The starting design was a nanobody (VHH) of 120 residues, modelled against a bacterial acyl carrier protein.

Target sequence: MSQDVLAKLIDVASQHFKVDRTTLTPETDFFKELGINSFQALSLLSEIEKKFSIEIPDYELQGVNTFNQLAEVISSRIG

Starting design: EVQLVESGGGLVQPGGSLTLSCAASGSTSSIGTMAWYRQAPGKKRELVAGISIGGSANYMDSVKGRFTISRDNAKNSVYLQMNSLRAEDTAVYYCAAENIELPSFGGIYWGQGTLVTVSS

Predicted structure:
Amino acid sequence: MSQDVLAKLIDVASQHFKVDRTTLTPETDFFKELGINSFQALSLLSEIEKKFSIEIPDYELQGVNTFNQLAEVISSRIG
Amino acid sequence: EVQLVESGGGLVQPGGSLTLSCAASGSTSSIGTMAWYRQAPGKKRELVAGISIGGSANYMDSVKGRFTISRDNAKNSVYLQMNSLRAEDTAVYYCAAENIELPSFGGIYWGQGTLVTVSS
């Protein structure tokens, strides 16, 4: 797992959702702790795919609820 | 479970108009925000317009002023009025609905899609 990917992901999410970056941890659950709905999650995903120049298939996102989990998926697609 | 069925797609000339409809059935009390997405050949699926239960609408920049999303909560339906159509609007259009009881990446109901072709 790349710590650089995790840091960039948290920065993107902080800006996208307008949340104080210092309140976010690798274990923060977007849905339960930030109250993000499924469409807001897809919007963030679109920004991530653009930022990292990757495509993430939907099936790799099942059960992904935290920044750490999402960072692992991103890292596997970067190479 | 919720089923979404789109209709209204077809072939239309540039500058023309088309209305898409999507009707939801099943466990419709779980439906929150509804949206239209589209996917052109060789491109990623993209959000076109969304509308909250309260009727607050949002649009992608390229369709603002040309497309109007609306919903009828009594009929569990969402509509997309498309005016001033362009070749770039050619795509399969998908109805989507939020499952408010399962917020997750997989917490979206999807329809089968309806093809819109804009061609002279």

Nothing here was measured: every structure and every outcome was a computed prediction. Residues are numbered sequentially along each chain, not by an antibody scheme, and every swap is in the binder.

The binder gathered T33 and A35 of CDR1, framework Y37, and A96, E98 and I108 of CDR3 around F39, on a target helix. Also in CDR3, F105 lay among target F30, F31, A41, L61 and V64, P103 rested on target F31, and S104 made a backbone hydrogen bond to target S38. Framework K44 and R45 formed salt bridges with target E49 and D58, respectively. This design was the first baseline, the running best against which each mutant was compared.

The first mutant combined A35Y, A97Y, L102S and F105W. A35 had rested on target F39 and F105 in the hydrophobic pocket, while CDR3 residues A97 and L102 grazed target F39 and S38, respectively. It scored far below the baseline. The model could not place it reliably; larger rings may have crowded the interface, though no single swap could be blamed.

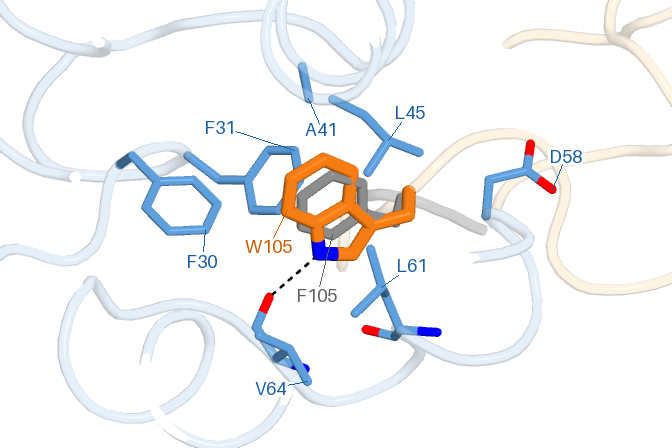
F105W among target F30, F31, A41, L61 and V64, with the old side chain gray, the new one orange and target residues blue. Here and below, any dashes link polar atoms that lie close in one sampled model; the text goes by what most predictions agree on, which may be fewer bonds.

E98Q and S104F replaced a glutamate lying against target N37 and F39 and the serine bonded to target S38. The result was a large predicted loss, with no dependable pose. Either the missing charge or the added bulk could have been responsible.

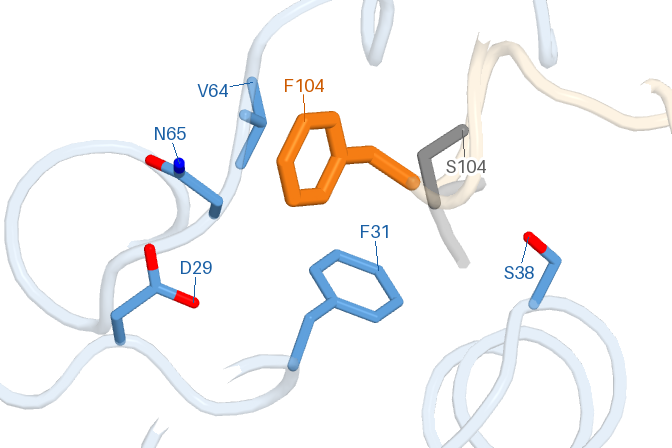
S104F with target F31, S38 and V64.

L102Y and G106L changed two CDR3 residues: the leucine only brushed target S38, and the glycine had no lasting contact. By the model, this mutant was more likely to bind, and it became the baseline. Y102 remained marginal, but L106 lay against target D58, L61 and Q62, and F105 also reached target L45. The added nonpolar surface at 106 was the likelier cause, although the swaps were not tested apart.

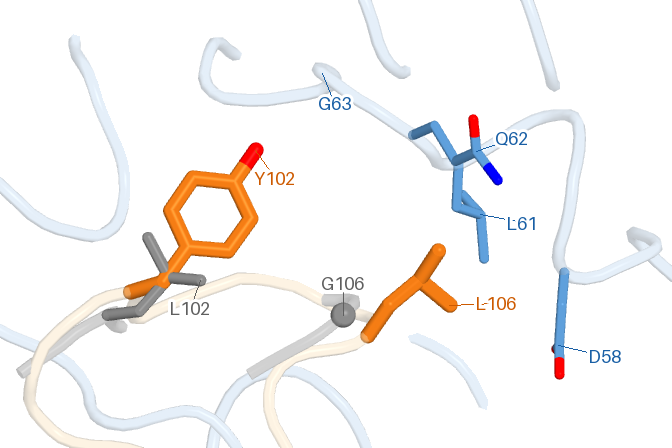
G106L and L102Y with target D58, L61 and Q62.

G107N replaced a CDR3 glycine whose backbone was now hydrogen-bonded to target S38. This swap alone put the design far below the baseline, and no clear binding mode emerged. Glycine fits tight spaces and adopts backbone angles that most residues resist, and the loop probably relied on one of these properties.

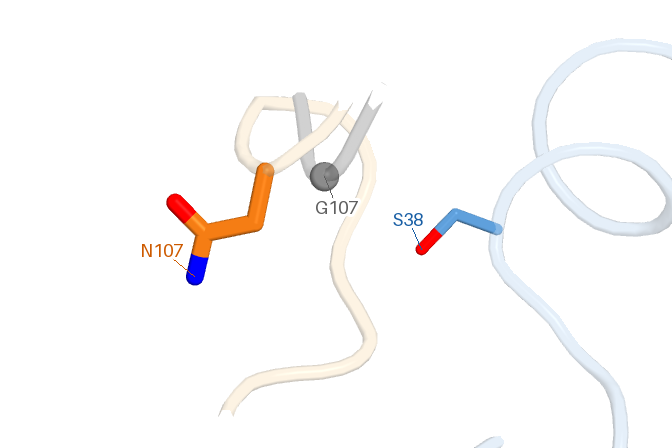
G107N beside target S38.

The next mutant carried T33S, Y102W, F105V and I108L. T33 had touched target F39, Y102 had skimmed target S38, F105 had filled the pocket, now including target L45 and L70, and I108 had met target S38, F39 and L42. A large loss was predicted, and the complex was too uncertain to interpret. Valine may have underfilled the pocket, but the other swaps could have contributed.

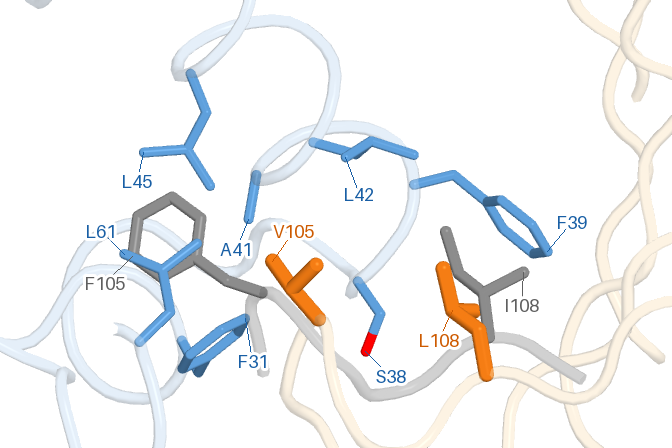
F105V and I108L with target F31, S38, F39, L42 and L61.

A35H was paired with S104I. The alanine had sat against target F39, and the serine had touched target F31 while bonding to target S38. The model judged the pair far less likely to bind and found no convincing placement. Both swaps enlarged small residues at the interface, which suggested a lack of room.

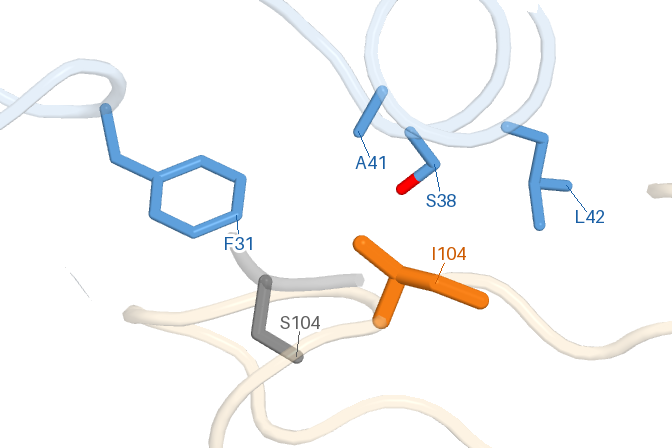
S104I with target F31, S38, A41 and L42.

T33E put an acidic side chain in CDR1, where threonine had leaned on target F39. It brought a predicted gain and was carried forward. E33 touched the same phenylalanine, so the contacts did not explain the gain, although a longer polar side chain might have suited nearby target N37.

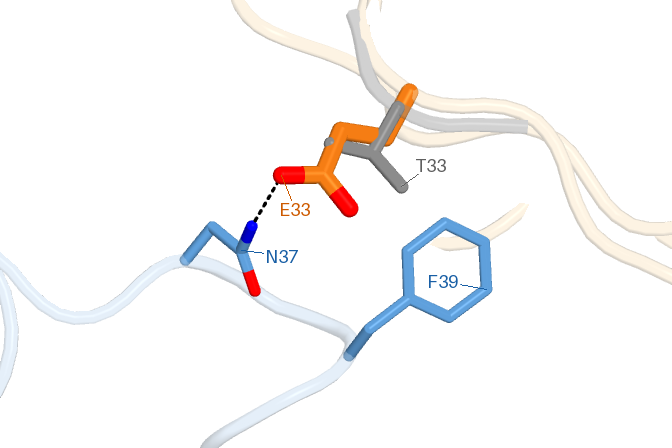
T33E beside target N37 and F39.

A35Y and L106V altered the alanine on target F39 and the leucine on target D58, L61 and Q62. The mutant fell far below the baseline and had no trustworthy pose. Tyrosine may have been too large for its site, valine too short, or both.

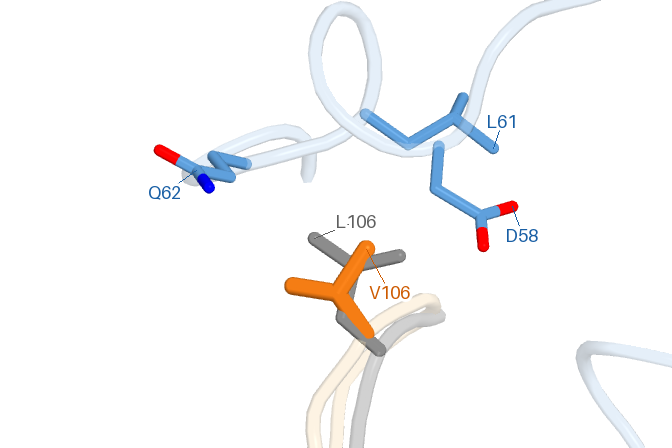
L106V with target D58, L61 and Q62.

E33S, E98W, S104I and L106T came together. Both glutamates had contacted target F39, with E98 also on target N37; S104 had bonded to target S38, and L106 had covered the patch around target L61. The predicted loss was large. With several contact points changed and no settled structure, its cause could not be assigned.

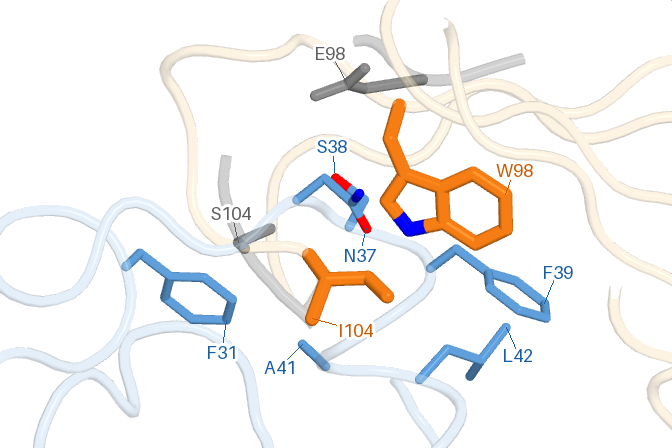
S104I and E98W with target F31, N37, S38 and F39.

E33P exchanged the glutamate on target F39 for proline. This mutant was less likely to bind, by the model. P33 touched target N37 and F39, and E98 gained hydrogen bonds to target S38, but binder Y37 lost target L42 and F105 lost target L45 and L70. The binder appeared to have shifted, giving up hydrophobic contact that the new bonds did not repay.

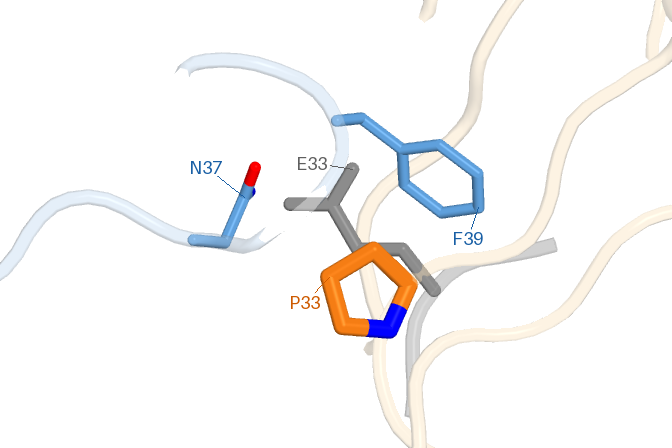
E33P beside target N37 and F39.

Another mutant combined E98A, Y102H, S104G and F105I in CDR3. E98 had met target N37 and F39, Y102 and S104 had adjoined target S38, and F105 had occupied the pocket. It scored far below the baseline. I105 reached only target A41, L42 and L45, and A98 kept only target F39. H102 still grazed target S38 and G104 kept the backbone bond to it, but G107 lost its own bond and L106 left target L61. Withdrawal from the aromatic part of the pocket was a plausible cause, though not an isolated one.

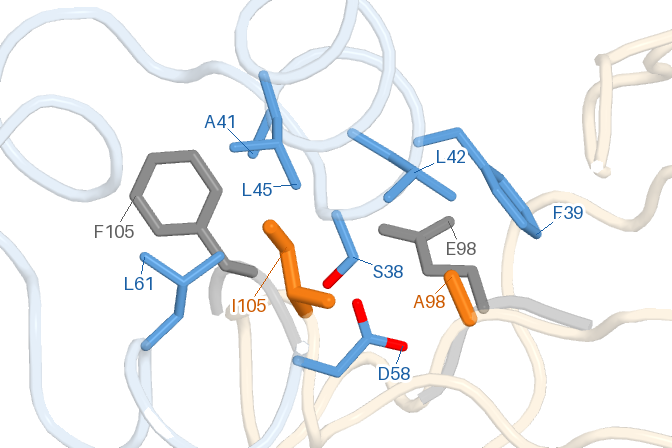
F105I and E98A with target F39, A41, L42 and L45.

N58T, E98D, I100P and I108V were then made together. Binder N58, in CDR2, and I100, in CDR3, had no persistent contact; E98 lay on target N37 and F39, and I108 on target S38, F39 and L42. The model predicted a large gain, and all four entered the baseline. D98 kept target F39, V108 kept target S38 and F39, and P103 gained target N37, while F105 lost target L45 and G107 its bond to target S38. These contacts did not account for the gain. Proline may have stiffened the loop, or the shorter side chains may have eased the fit.

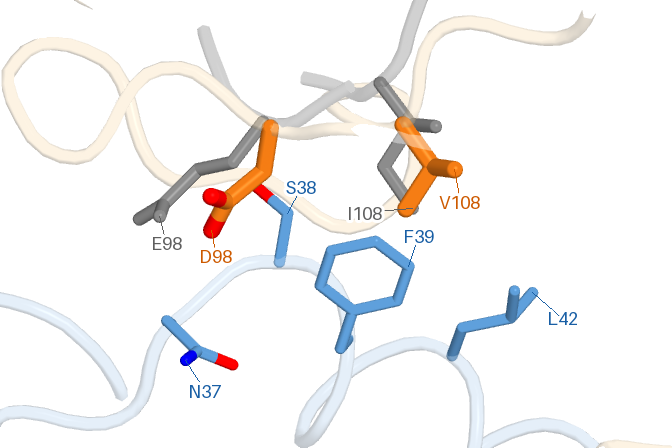
I108V and E98D with target N37, S38, F39 and L42.

S104N and G107Q changed the serine bonded to target S38 and the glycine that now only brushed it. Binding became far less likely, by the model, and no reliable pose was found. As with earlier enlargements at these positions, the loop may have lacked space beside the target helix.

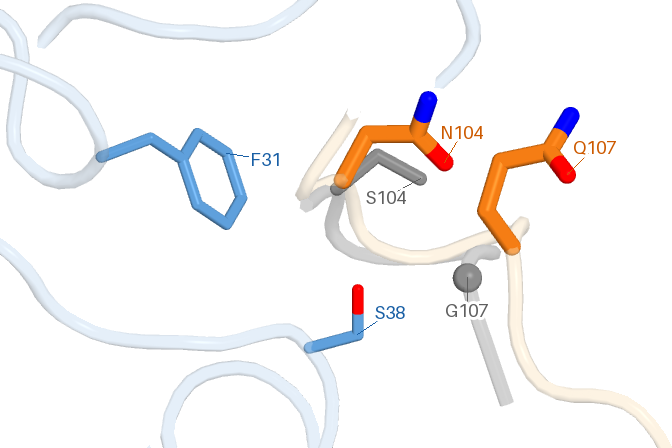
S104N and G107Q with target F31 and S38.

A97Y placed a ring where alanine had made only glancing contact with target F39. The mutant scored about level with the baseline and was not kept. Y97 stayed at the margin of target F39, and V108 regained target L42. The added bulk probably pointed away from the interface.

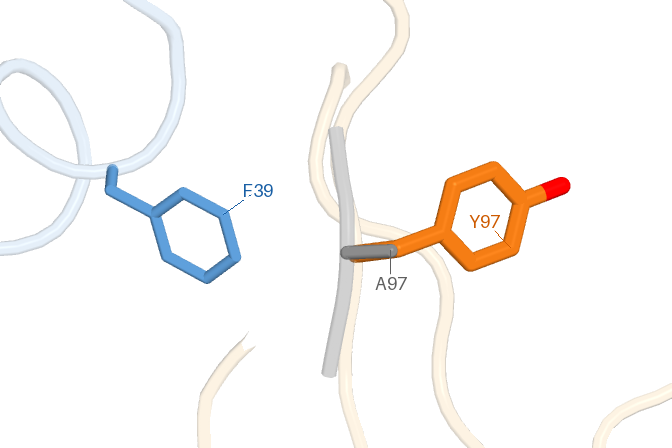
A97Y near target F39.

F105I and G107N replaced the pocket phenylalanine and the glycine next to target S38. A large predicted loss followed, with no well-defined complex. G107N had been damaging alone in an earlier baseline, so this result said little about isoleucine itself.

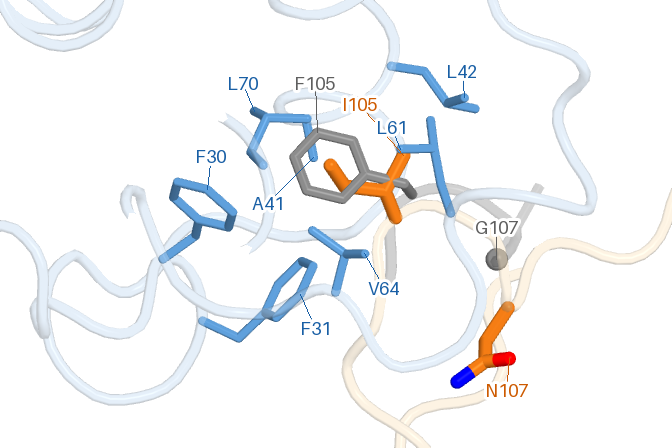
F105I and G107N with target F30, F31, A41, L61, V64 and L70.

A97R, D98G, S104N and L106V spanned CDR3. A97 had grazed target F39 and D98 had rested on it, while S104 bonded to target S38 and L106 met target D58, L61 and Q62. The combination scored far below the baseline and could not be placed with confidence. Altered charge, loop flexibility and fit were all possible causes.

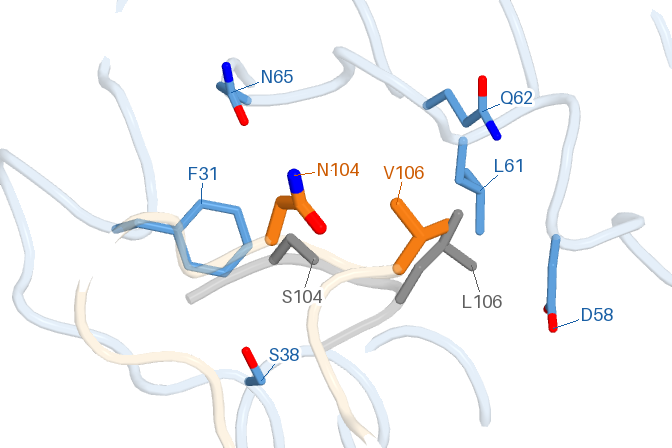
L106V and S104N with target F31, S38, D58, L61 and Q62.

F105M changed only the residue enclosed by target F30, F31, A41, L61, V64 and L70. The model found it far less likely to bind. M105 retained all those neighbours except target A41, so hydrophobic contact alone seemed insufficient. A rigid, flat ring probably filled the pocket and met its phenylalanines better than a flexible chain did.

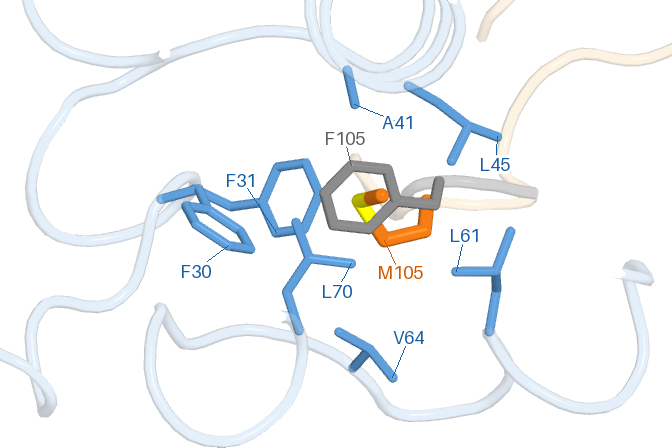
F105M among target F30, F31, A41, L61, V64 and L70.

L106M replaced the leucine lying across target D58, L61 and Q62. It scored below the baseline. M106 lost target L61, although binder K44 gained a salt bridge to target E49, F105 reached target L45 and V108 reached target L42. Leucine's branched tip likely gave a fit against target L61 that these additions could not replace.

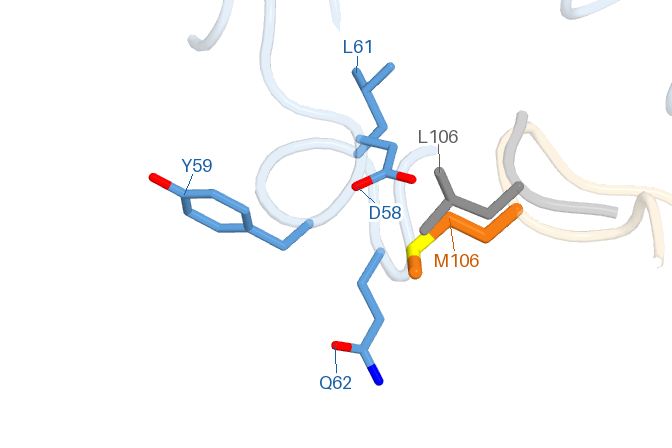
L106M with target D58, L61 and Q62.

A97M lengthened the alanine at the edge of target F39. The outcome was a predicted loss. M97 still made only slight contact there, which left the loss unexplained; size alone was an unlikely reason, since tyrosine had been tolerated.

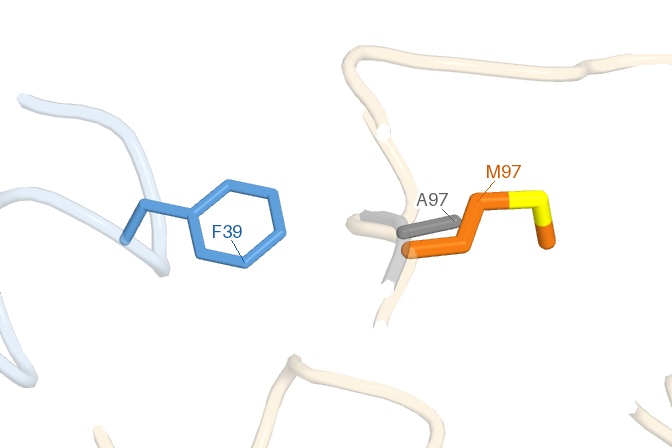
A97M near target F39.

The best design overall carried T33E, N58T, E98D, I100P, L102Y, G106L and I108V. It scored far above the start, and its interface was predicted with confidence.

Final design: EVQLVESGGGLVQPGGSLTLSCAASGSTSSIGEMAWYRQAPGKKRELVAGISIGGSATYMDSVKGRFTISRDNAKNSVYLQMNSLRAEDTAVYYCAADNPEYPSFLGVYWGQGTLVTVSS

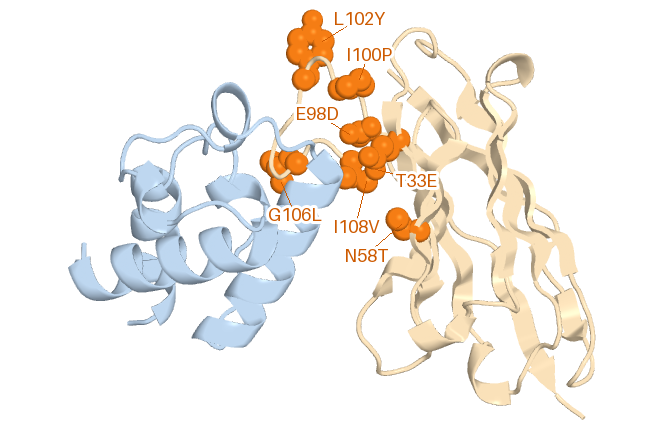
The whole final complex, with the target pale blue, the binder pale orange and the side chains that differ from the start as orange spheres.

Taken together, the predictions favored a binder that set phenylalanine at 105 into the pocket of target F30, F31, A41, L61, V64 and L70, with leucine at 106 across target D58, L61 and Q62. Methionine was a poorer substitute at both. Around target F39 they favored compact residues, namely binder A35, A96, D98 and V108, with framework Y37 and W110 covering target L42. The advantage of D98 and V108 could not be separated from that of T58 and P100, which made no lasting contact. At binder position 33, glutamate was preferred to threonine or proline, and in the final model it hydrogen-bonded to target N37.

Beside target S38, the predictions favored small residues that let the binder backbone approach: serine at 104 and glycine at 107. The clearest things to avoid were giving up the ring at 105 and adding a side chain at 107. Every mutant that enlarged binder position 35 or 104, or shortened L106, also showed a large predicted loss, although those swaps always came with others.